# Redesigning a nanobody against an LSM domain-containing protein, round by round

The target is an LSM domain-containing protein from Planctomycetota; the sequence may be one domain of it.

Target sequence: MGRSVEESLVEELAGLVGRPVVLDTAGSVVYLGTLLKISGAGFWLGDADLHDTSEGHATKEGYILEAKNVGIRVNRKHLFVLRSAVISLSALEDVSDS

Starting nanobody, numbered sequentially along the chain: QVQLQESGGGLVQPGGSLRLSCAASGLISKYARMSWYRQAPGKERELVATTVLNSDYIQYADSVKGRFTISRDNAKNTVSLQMNSLKPEDTAVYYCNLRQADGSRSADYWGQGTQVTVSS

Computed backbone of the complex, before any changes:
């Protein structure tokens, strides 16, 4: 039963390494990018978008769908996201179109 | 399109070493995932080692930890697998795999494979 947090995260999420992902938060901020590395402290993203949807007219859902369809608007070449900030993680291609 | 070329396979005695190489050509993402898989006769293909270009992510199968080392040359989009302390159980066709972002999706590419045979 002594599996570390890091080992557990890798076990669950290894299939997403190298893929574009969405990291949701409880608020208006969303992180998009290529999942580069998983650690117990969080996630490294490459070619990432750190975006706060509270400053525009698009909903978080609408922003994410736009990124799926037209691409991630990179504003961070390399970004570490703290595990505590993330409530869910999914492949960008798995975002529903409706 | 991406093409992968493996090299470095061959016949070696138990305890020996081999170095495999895989060169990727075409439009290669800065953060492409490059992996080695192997398939022995009558067995399913299994992951051996994986890395992500321009990242420090590395993962090994338990059966090869401490004996195999994956390395990469990011400028040449090449990964290598240094295989030490080889055992008959390591006999397989070794395949290079590249996965990279393609819009919101990922694309997988496979090499043709290189034979590694470990026998006395």
């Amino acid at each position: 039963m002594g599996r570390s947090v890091e080992e557990s995260l890798v076990e669950e999420l290894a299939g997403l390494v190298g893929r574009p992902v969405v990291l949701d938060t409880a608020g208006s901020v969303v992180y998009l990018g290529t999942l580069l590395k998983i650690s117990g402290a969080g996630f490294w993203l490459g070619d990432a978008d750190l975006h706060d949807t509270s400053e525009g007219h698009a909903t978080k859902e609408g922003y994410i769908l736009e990124a799926k369809n037209v691409g991630i608007r990179v504003n961070r070449k390399h970004l570490f996201v703290l595990r505590s900030a993330v409530i869910s993680l999914s492949a960008l291609e798995d975002v529903s179109d409706s | 399109q991406v093409q992968l070329q493996e090299s470095g396979g061959g016949l070696v005695q138990p305890g020996g070493s081999l170095r495999l190489s895989c060169a990727a050509s075409g439009l290669i993402s800065k953060y492409a995932r490059m992996s080695w898989y192997r398939q022995a006769p009558g067995k399913e293909r299994e992951l051996v080692a994986t890395t992500v270009l321009n990242s420090d992510y590395i993962q090994y199968a338990d059966s090869v930890k401490g004996r195999f080392t994956i390395s990469r040359d990011n400028a040449k989009n090449t990964v290598s697998l240094q295989m030490n302390s080889l055992k008959p159980e390591d006999t397989a066709v070794y395949y290079c795999n590249l996965r990279q972002a393609d819009g919101s999706r990922s694309a997988d590419y496979w090499g043709q494979g290189t034979q590694v045979t470990v026998s006395s």

Everything below, structures and outcomes alike, was computed by a model scoring its own predicted interfaces; nothing was measured in a lab.

## 1. Ile58His

The starting design was the first incumbent. This round made one change, in CDR2 of the binder: Ile58, a greasy side chain with no steady contact to the target, became histidine, which is polar and aromatic.

The variant was predicted to bind worse, so the starting design stayed the incumbent. The model gave no interface it was sure of, so there are no new contacts to read. Since Ile58 had no steady contact to lose, the contacts don't explain the drop.

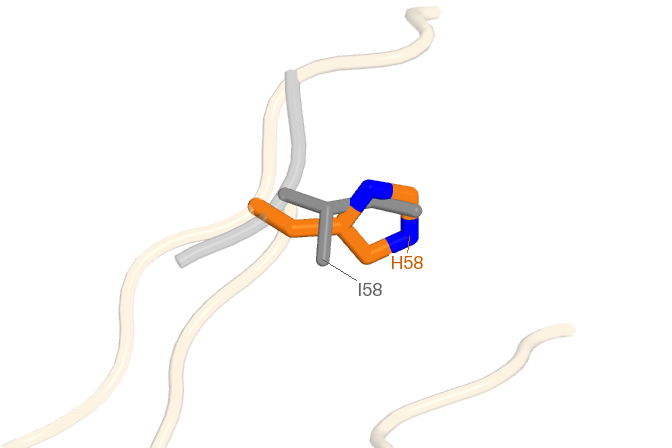
Close-up of Ile58His; no target residue is close enough to be drawn. Here and below, any dashes link polar atoms that lie close in one sampled model; the text goes by what most predictions agree on, which may be fewer bonds.

## 2. Lys30Asp, Ser104His, Ser106Asp

Three binder positions changed together. Lys30 in CDR1 formed a salt bridge with the target's Asp47. In CDR3, Ser104 hydrogen-bonded through its side chain to the backbone of the target's Lys68, packed against Lys68, Leu92 and Glu93, and shared a backbone-to-backbone hydrogen bond with Glu93. Ser106 made only slight contact with Arg19 and Glu93.

Predicted affinity fell, and the incumbent was kept. No trustworthy placement came out of the model. One likely contributor is charge: Asp30 would put a negative side chain where a positive one had faced the target's Asp47. The three changes can't be separated, though.

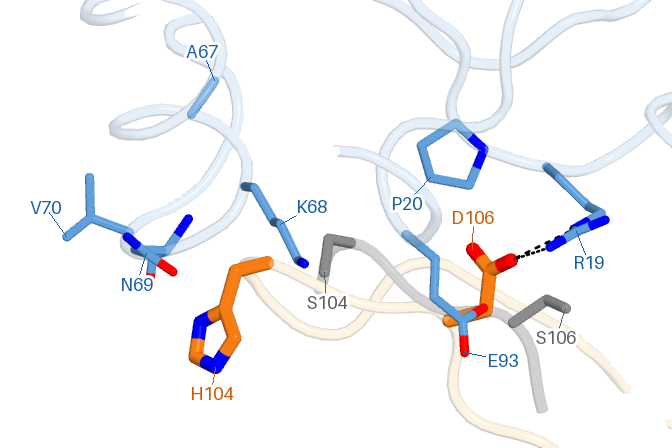
Close-up of Ser104His and Ser106Asp, with the target's Arg19, Pro20, Ala67, Lys68, Asn69, Val70 and Glu93.

## 3. Gly103Ser

This was a single change in CDR3. Gly103 sat near the target's Pro20 and hardly touched it. Serine adds a small polar side chain.

The variant was predicted to bind worse than the incumbent, which carried on unchanged. Again the model did not settle on an interface. With so little contact at stake, the cause may lie in the loop itself: glycine allows backbone shapes that other residues resist, and Ser103 may have cost the loop some of that freedom.

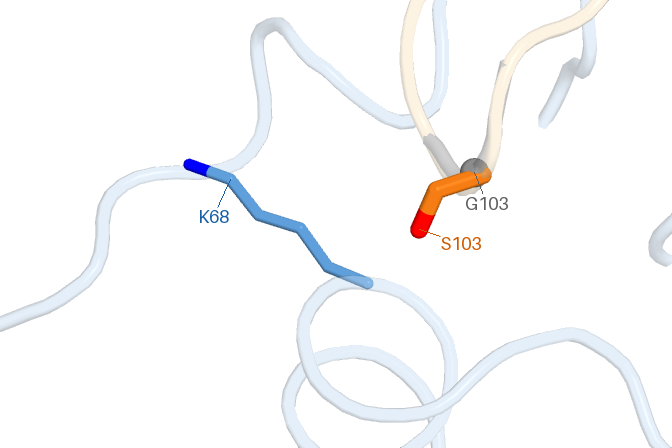
Close-up of Gly103Ser, with the target's Lys68.

## 4. Tyr57Leu, Gly103Asn, Ser104Ala, Arg105Lys

Four changes arrived at once. Tyr57 in CDR2 packed against the target's Val17 and Lys37. In CDR3, Gly103 lay loosely by Pro20, Ser104 held its hydrogen bonds to Lys68 and Glu93, and Arg105 packed against Glu93.

As a set, they were predicted to bind worse, and none was carried forward. The new side chains could not be placed with confidence. Alanine has no hydroxyl, so Ala104 could not have repeated the side-chain hydrogen bond to Lys68's backbone, which probably hurt. How much each of the other three mattered is unknown.

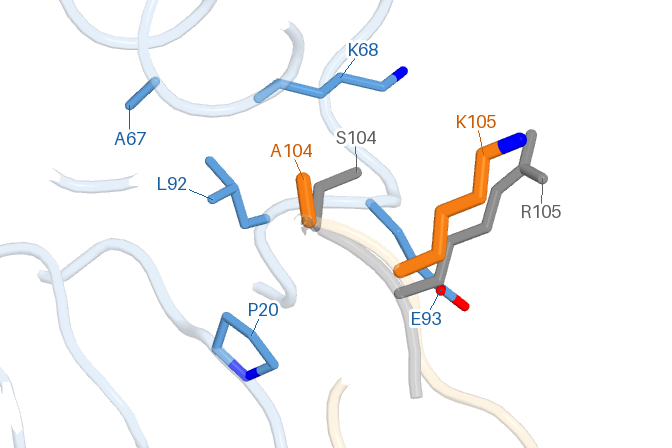
Close-up of Ser104Ala and Arg105Lys, with the target's Pro20, Ala67, Lys68, Leu92 and Glu93.

## 5. Lys30Asn, Arg33Val, Asp102Tyr, Ser104Thr

Two of these changes were in CDR1: Lys30, with its salt bridge to the target's Asp47, and Arg33, which only grazed Val17. The other two were in CDR3: Asp102, which had no steady contact, and Ser104, with its contacts to Lys68, Leu92 and Glu93.

Predicted affinity fell once more, leaving the starting design as the incumbent. The model offered no dependable interface. Asparagine is uncharged, so the salt bridge to Asp47 could not have survived, and that is a plausible part of the loss. The bundle doesn't show whether it was the main part.

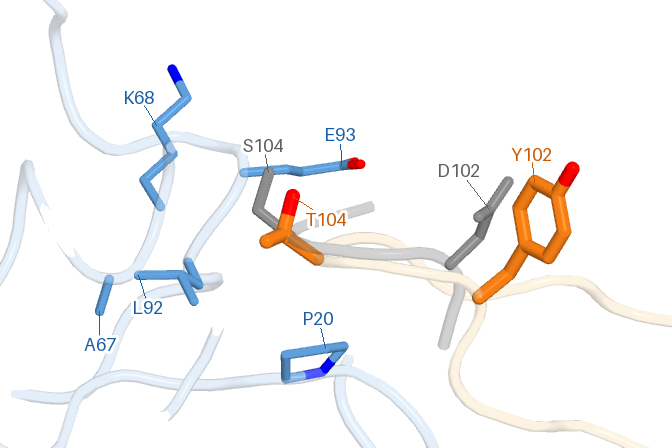
Close-up of Ser104Thr and Asp102Tyr, with the target's Pro20, Ala67, Lys68, Leu92 and Glu93.

## 6. Arg33Ala, Ser55Phe, Ile58His

Arg33 in CDR1 made slight contact with the target's Val17. In CDR2, Ser55 brushed Leu36 and Lys37, and Ile58 had no steady contact. The changes put a small residue at 33, a large aromatic one at 55, and at 58 the same histidine as in round 1.

This variant was predicted to bind far better and became the incumbent, with all three changes carried forward. Phe55 now packed against Leu36, Lys37, Trp44 and His78, while Ala33 packed against Val17. His58 still had no steady contact. Elsewhere, the binder's Asp56 lost its salt bridge with Lys37, and Tyr57 no longer packed on Val17.

The likeliest reason is that a big aromatic side chain suits a patch containing Leu36, Trp44 and His78 better than a tiny polar one. Ala33 may have helped too; the round doesn't separate them.

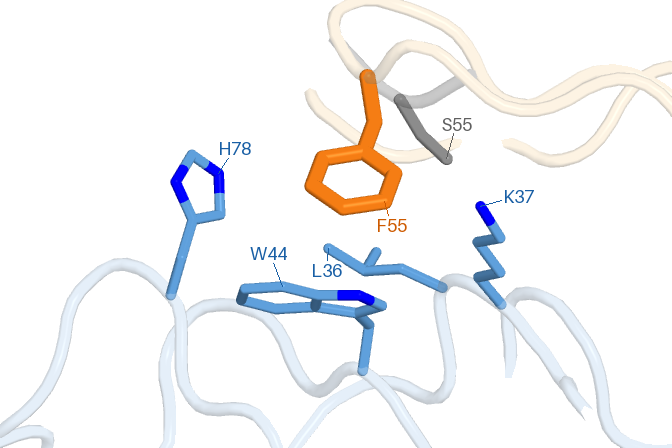
Close-up of Ser55Phe, with the target's Leu36, Lys37, Trp44 and His78.

## 7. Gln59Ala

This round changed only Gln59, at the end of CDR2. Its long polar side chain packed against the target's Val10, and alanine cut it back to a single methyl group.

The variant was predicted to bind better, and Ala59 joined the incumbent. The new residue barely reached Val10. A contact was therefore lost while the prediction improved, and the listed contacts don't say why.

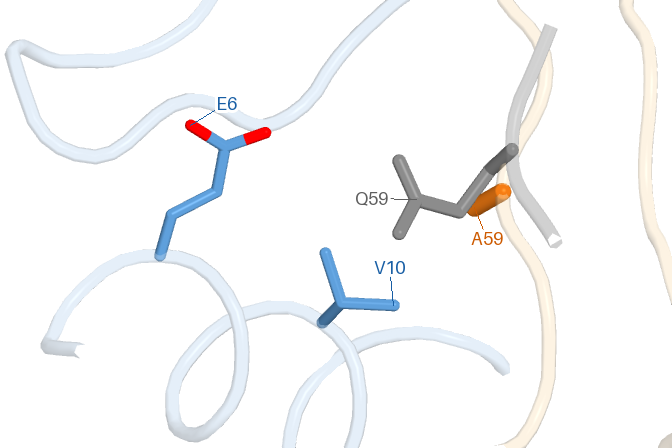
Close-up of Gln59Ala, with the target's Glu6 and Val10.

## 8. Phe55Ile

Here Phe55, carried since round 6, was changed alone. It packed against the target's Leu36, Lys37, Trp44 and His78. Isoleucine keeps the greasy character but is smaller and has no aromatic ring.

Predicted affinity fell sharply, and Phe55 stayed. The model lost confidence in the interface altogether. Because nothing else changed, the drop belongs to this position. It suggests that being hydrophobic is not enough here, and that the size and aromatic ring of phenylalanine matter beside Trp44 and His78.

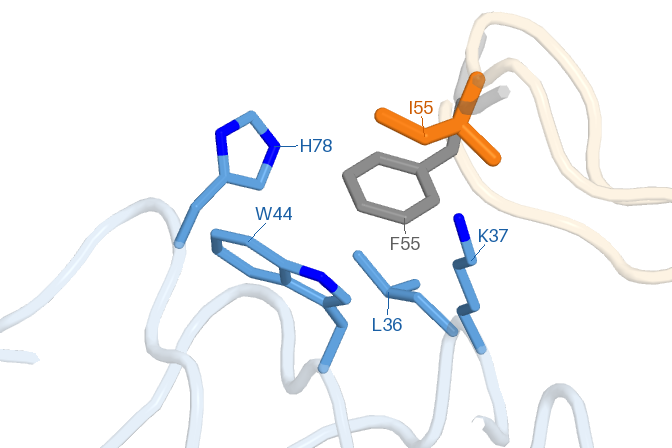
Close-up of Phe55Ile, laid onto the earlier design's pose, with the target's Leu36, Lys37, Trp44 and His78.

## 9. Arg99Glu

Another single change, this time in CDR3. The side chain of Arg99 hydrogen-bonded to the target's backbone at Gly15 and Val17, and it packed against Gly15 and Arg19. Glutamate is shorter and carries the opposite charge.

The result was predicted to bind far worse than the incumbent, which kept its arginine. No reliable contacts were modelled for Glu99. A shorter, negative side chain probably could not take over arginine's hydrogen bonds to the target backbone, even with the positive Arg19 nearby.

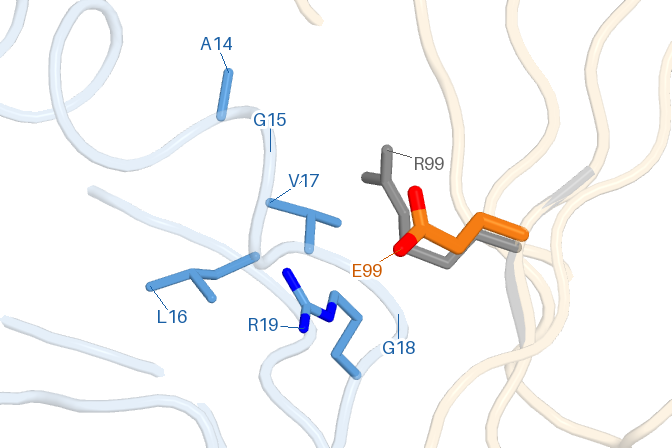
Close-up of Arg99Glu, with the target's Ala14, Gly15, Leu16, Val17, Gly18 and Arg19.

## 10. Ala33Lys

Ala33, in CDR1, packed against the target's Val17. This lone change replaced it with lysine, which is long and positively charged.

Predicted affinity dropped by a large margin, so Ala33 was retained. Lys33 still packed against Val17, but the binder's Lys65 lost its salt bridge with Glu7, and Arg99 no longer packed on Gly15. A long charged side chain is a poor partner for valine, and it may have disturbed its surroundings; a small residue avoids both problems.

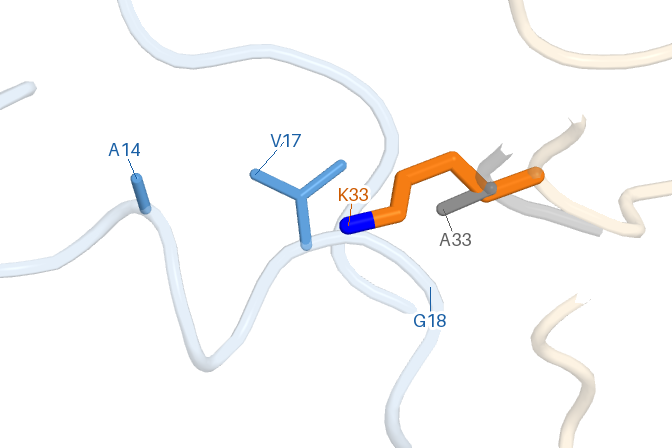
Close-up of Ala33Lys, with the target's Ala14, Val17 and Gly18.

## 11. Thr50Phe, Arg99Phe, Ala101Pro

Thr50, in CDR2, scarcely touched the target's Val17. In CDR3, Arg99 held the backbone at Gly15 and Val17, while Ala101 packed on Pro20 and shared a backbone-to-backbone hydrogen bond with Gly18.

Together the changes were predicted to bind far worse, and the incumbent stood. The model was unsure of the whole interface. Phenylalanine's side chain cannot hydrogen-bond as arginine's does, so losing Arg99 is a reasonable suspect, in line with round 9. Phe50 and Pro101 may also have done harm.

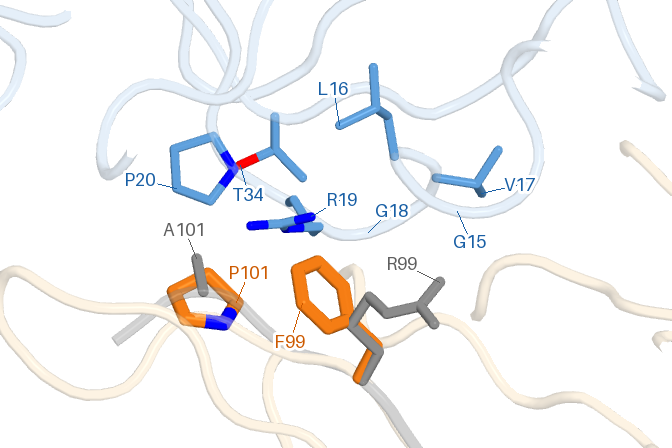
Close-up of Arg99Phe and Ala101Pro, laid onto the earlier design's pose, with the target's Gly15, Leu16, Val17, Gly18, Arg19, Pro20 and Thr34.

## 12. Phe55Tyr, Tyr57His, Ala101Phe

Phe55 packed on the target's Leu36, Lys37, Trp44 and His78. Tyr57, also in CDR2, packed on Val17 and Lys37. Ala101, in CDR3, had its contact with Pro20 and its backbone link to Gly18.

The trio was predicted to bind far worse, and none of it was kept. Tyr55 still packed on Leu36, Trp44 and His78 but not Lys37. His57 kept Lys37 but lost Val17. Phe101 kept Pro20 without the backbone hydrogen bond to Gly18, and Ser104 lost its side-chain hydrogen bond to Lys68's backbone. Perhaps the bulk of Phe101 pushed this part of CDR3 away, though the round can't prove it.

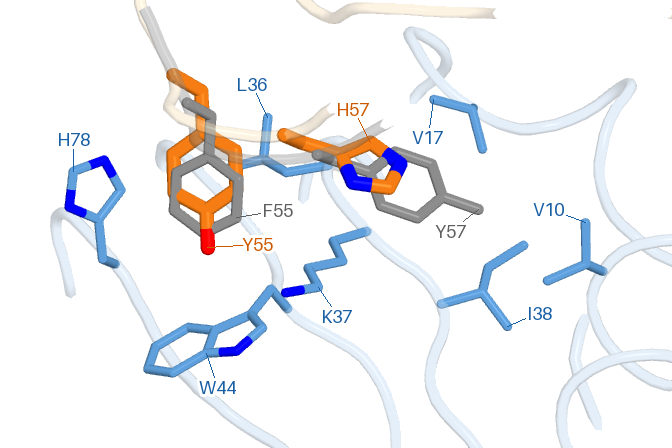
Close-up of Phe55Tyr and Tyr57His, with the target's Val10, Val17, Leu36, Lys37, Ile38, Trp44 and His78.

## 13. Phe55Ser, Arg99Ile, Gly103Lys, Ser106Thr

This set returned position 55 to its original serine and replaced Arg99, with its hydrogen bonds to the target backbone. It also changed Gly103, loosely placed by Pro20, and Ser106, which by now hydrogen-bonded to Arg19 and Glu93 and packed on Arg19.

Predicted affinity fell a long way, and the incumbent was untouched. Ser55 made only faint contact with Leu36. Ile99 packed on Arg19 but lost the hydrogen bonds to Gly15 and Val17. Lys103 still hardly met Pro20, and Thr106 reproduced Ser106's contacts. The damage therefore probably came from losing the aromatic ring at 55, the polar reach at 99, or both.

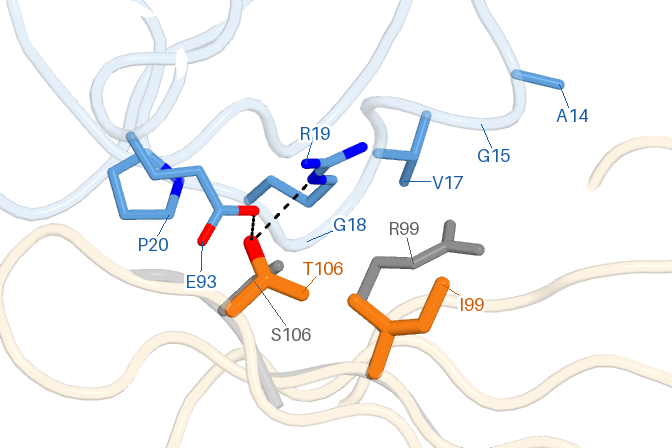
Close-up of Arg99Ile and Ser106Thr, with the target's Ala14, Gly15, Val17, Gly18, Arg19, Pro20 and Glu93.

## 14. Ile28Val, Leu53Phe, Tyr57Asp, Ala59Gln

Ile28 in CDR1 and Leu53 in CDR2 had no steady contact with the target. Tyr57 packed on Val17 and Lys37, and Ala59 barely touched Val10. The last change restored the glutamine removed in round 7.

The variant was predicted to bind better and became the incumbent, carrying all four changes. Asp57 formed a salt bridge with the target's Lys37. Gln59 no longer leaned on Val10; it packed on Ile38, and its side chain hydrogen-bonded to Ile38's backbone. Tyr31 gained a side-chain hydrogen bond to the backbone of Lys77, and His58 a backbone hydrogen bond to Lys37. Val28 and Phe53 still made no steady contact.

Opposite charges at Asp57 and Lys37 offer a sensible reason, but no variant isolated any of the four changes.

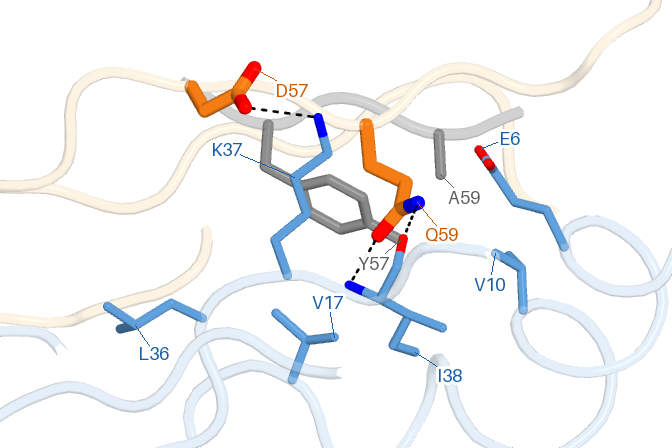
Close-up of Tyr57Asp and Ala59Gln, with the target's Glu6, Val10, Val17, Leu36, Lys37 and Ile38.

## 15. Ala33Leu, Phe55Ser, Asp57Tyr, His58Ile

Ala33 packed on the target's Val17, and Phe55 on Leu36, Trp44 and His78. Asp57 held its salt bridge with Lys37, and His58 its backbone hydrogen bond to the same lysine. Three of the changes restored starting residues; Leu33 was new.

This combination was predicted to bind far worse, so the incumbent held. The model found no interface it could stand behind. Serine cannot fill the aromatic role of Phe55, which probably accounts for part of the fall; the rest can't be divided up.

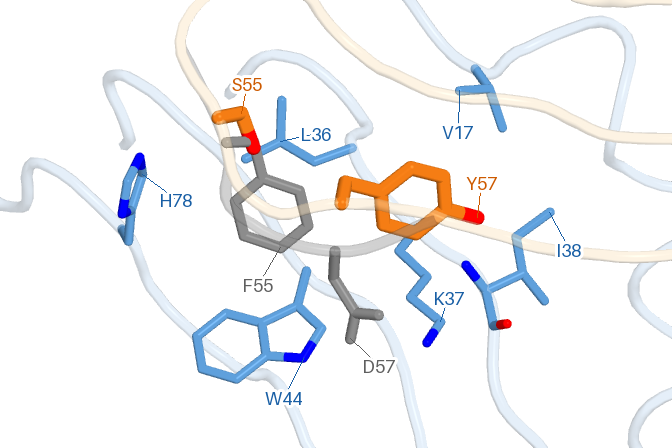
Close-up of Asp57Tyr and Phe55Ser, laid onto the earlier design's pose, with the target's Val17, Leu36, Lys37, Ile38, Trp44 and His78.

## 16. Asp57Ser, Arg99Ser, Arg105His, Ser106Asp

Asp57 was salt-bridged to the target's Lys37. Arg99 hydrogen-bonded to the backbone of Ala14, Gly15 and Val17, Arg105 packed on Glu93, and Ser106 bonded to Arg19 and Glu93.

The variant was predicted to bind far worse, and the incumbent remained. The nanobody was also modelled in a different pose. There, Ser57 grazed Leu82, Ser99 hydrogen-bonded to Trp44, and His105 and Asp106 had no steady contact. Swapping charged Asp57 and Arg99 for short, neutral serines may have removed too much of what held the original pose.

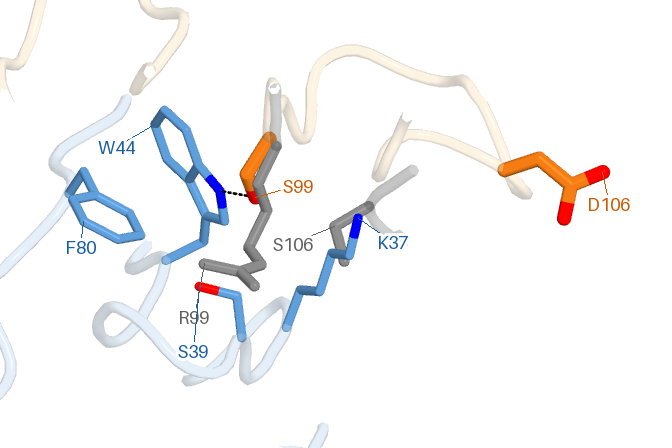
Close-up of Arg99Ser and Ser106Asp, with the old binder laid onto the new pose and the target's Lys37, Ser39, Trp44 and Phe80.

## 17. Arg99Tyr, Ser104Ala, Ser106Gly

All three changes fell in CDR3. Arg99 anchored the target's backbone from Ala14 to Val17, Ser104 hydrogen-bonded to Lys68 and Glu93, and Ser106 did so to Arg19 and Glu93.

Predicted affinity fell heavily, and nothing was carried forward. The model had no confidence in where the variant sat. Alanine and glycine lack serine's hydroxyl, so the side-chain hydrogen bonds at 104 and 106 could not have been kept. The loss of Arg99 is an equally fair suspect.

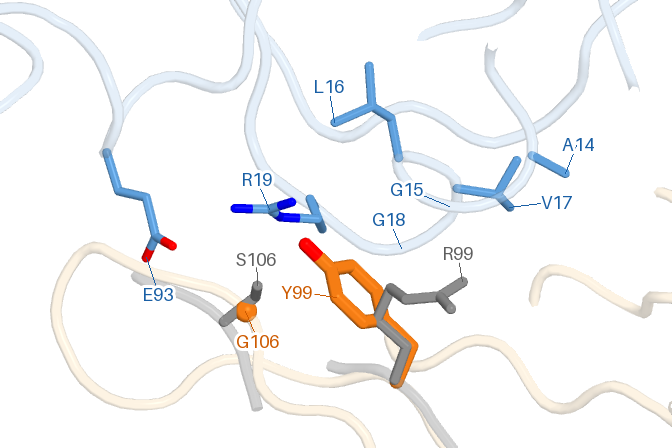
Close-up of Arg99Tyr and Ser106Gly, laid onto the earlier design's pose, with the target's Ala14, Gly15, Leu16, Val17, Gly18, Arg19 and Glu93.

## The best design

The round 14 variant finished as the overall best and was predicted to bind far better than the starting design. It differs from the start by Ile28Val, Arg33Ala, Leu53Phe, Ser55Phe, Tyr57Asp and Ile58His; position 59 is glutamine again.

Best nanobody: QVQLQESGGGLVQPGGSLRLSCAASGLVSKYAAMSWYRQAPGKERELVATTVFNFDDHQYADSVKGRFTISRDNAKNTVSLQMNSLKPEDTAVYYCNLRQADGSRSADYWGQGTQVTVSS

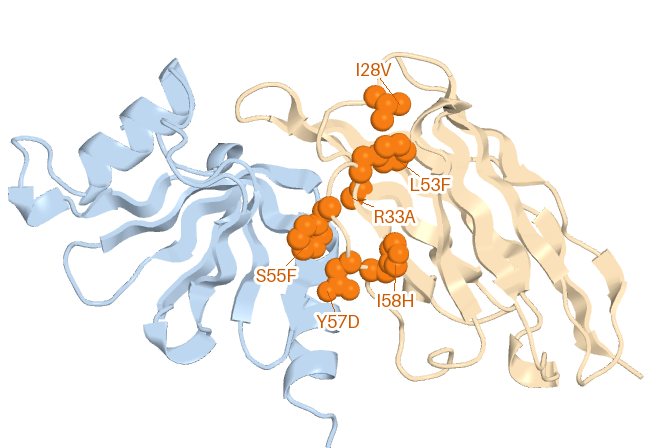
The whole final complex, with the target in pale blue, the binder in pale orange and the side chains that differ from the start as orange spheres.

## What this target wants from a binder

The predictions favor a large aromatic side chain at binder position 55, against the target's Leu36, Trp44 and His78. Phenylalanine is the best supported: isoleucine failed there on its own, and tyrosine and serine appeared only in losing sets.

They also favor arginine at 99, reaching the target backbone around Gly15 and Val17. Glutamate alone cost a great deal, and every set that replaced Arg99 lost as well.

Position 33, beside Val17, seems to want something small. Lysine alone was strongly disfavored, while valine and leucine lost only in company, so their own effect is uncertain.

Charge should complement the target: a positive residue at 30 for Asp47 and a negative one at 57 for Lys37. Both rest on grouped changes. In the best design Asp62 still lies close to the target's Glu7, a like-charge pairing that no round tried to relieve.

In CDR3, keeping Gly103 is favored, since serine alone hurt. Ser104, Ser106 and a small residue at 101 look worth keeping too, though their replacements were never tested singly. Position 59 stays open: alanine helped in one setting, and glutamine returned within a better set in another.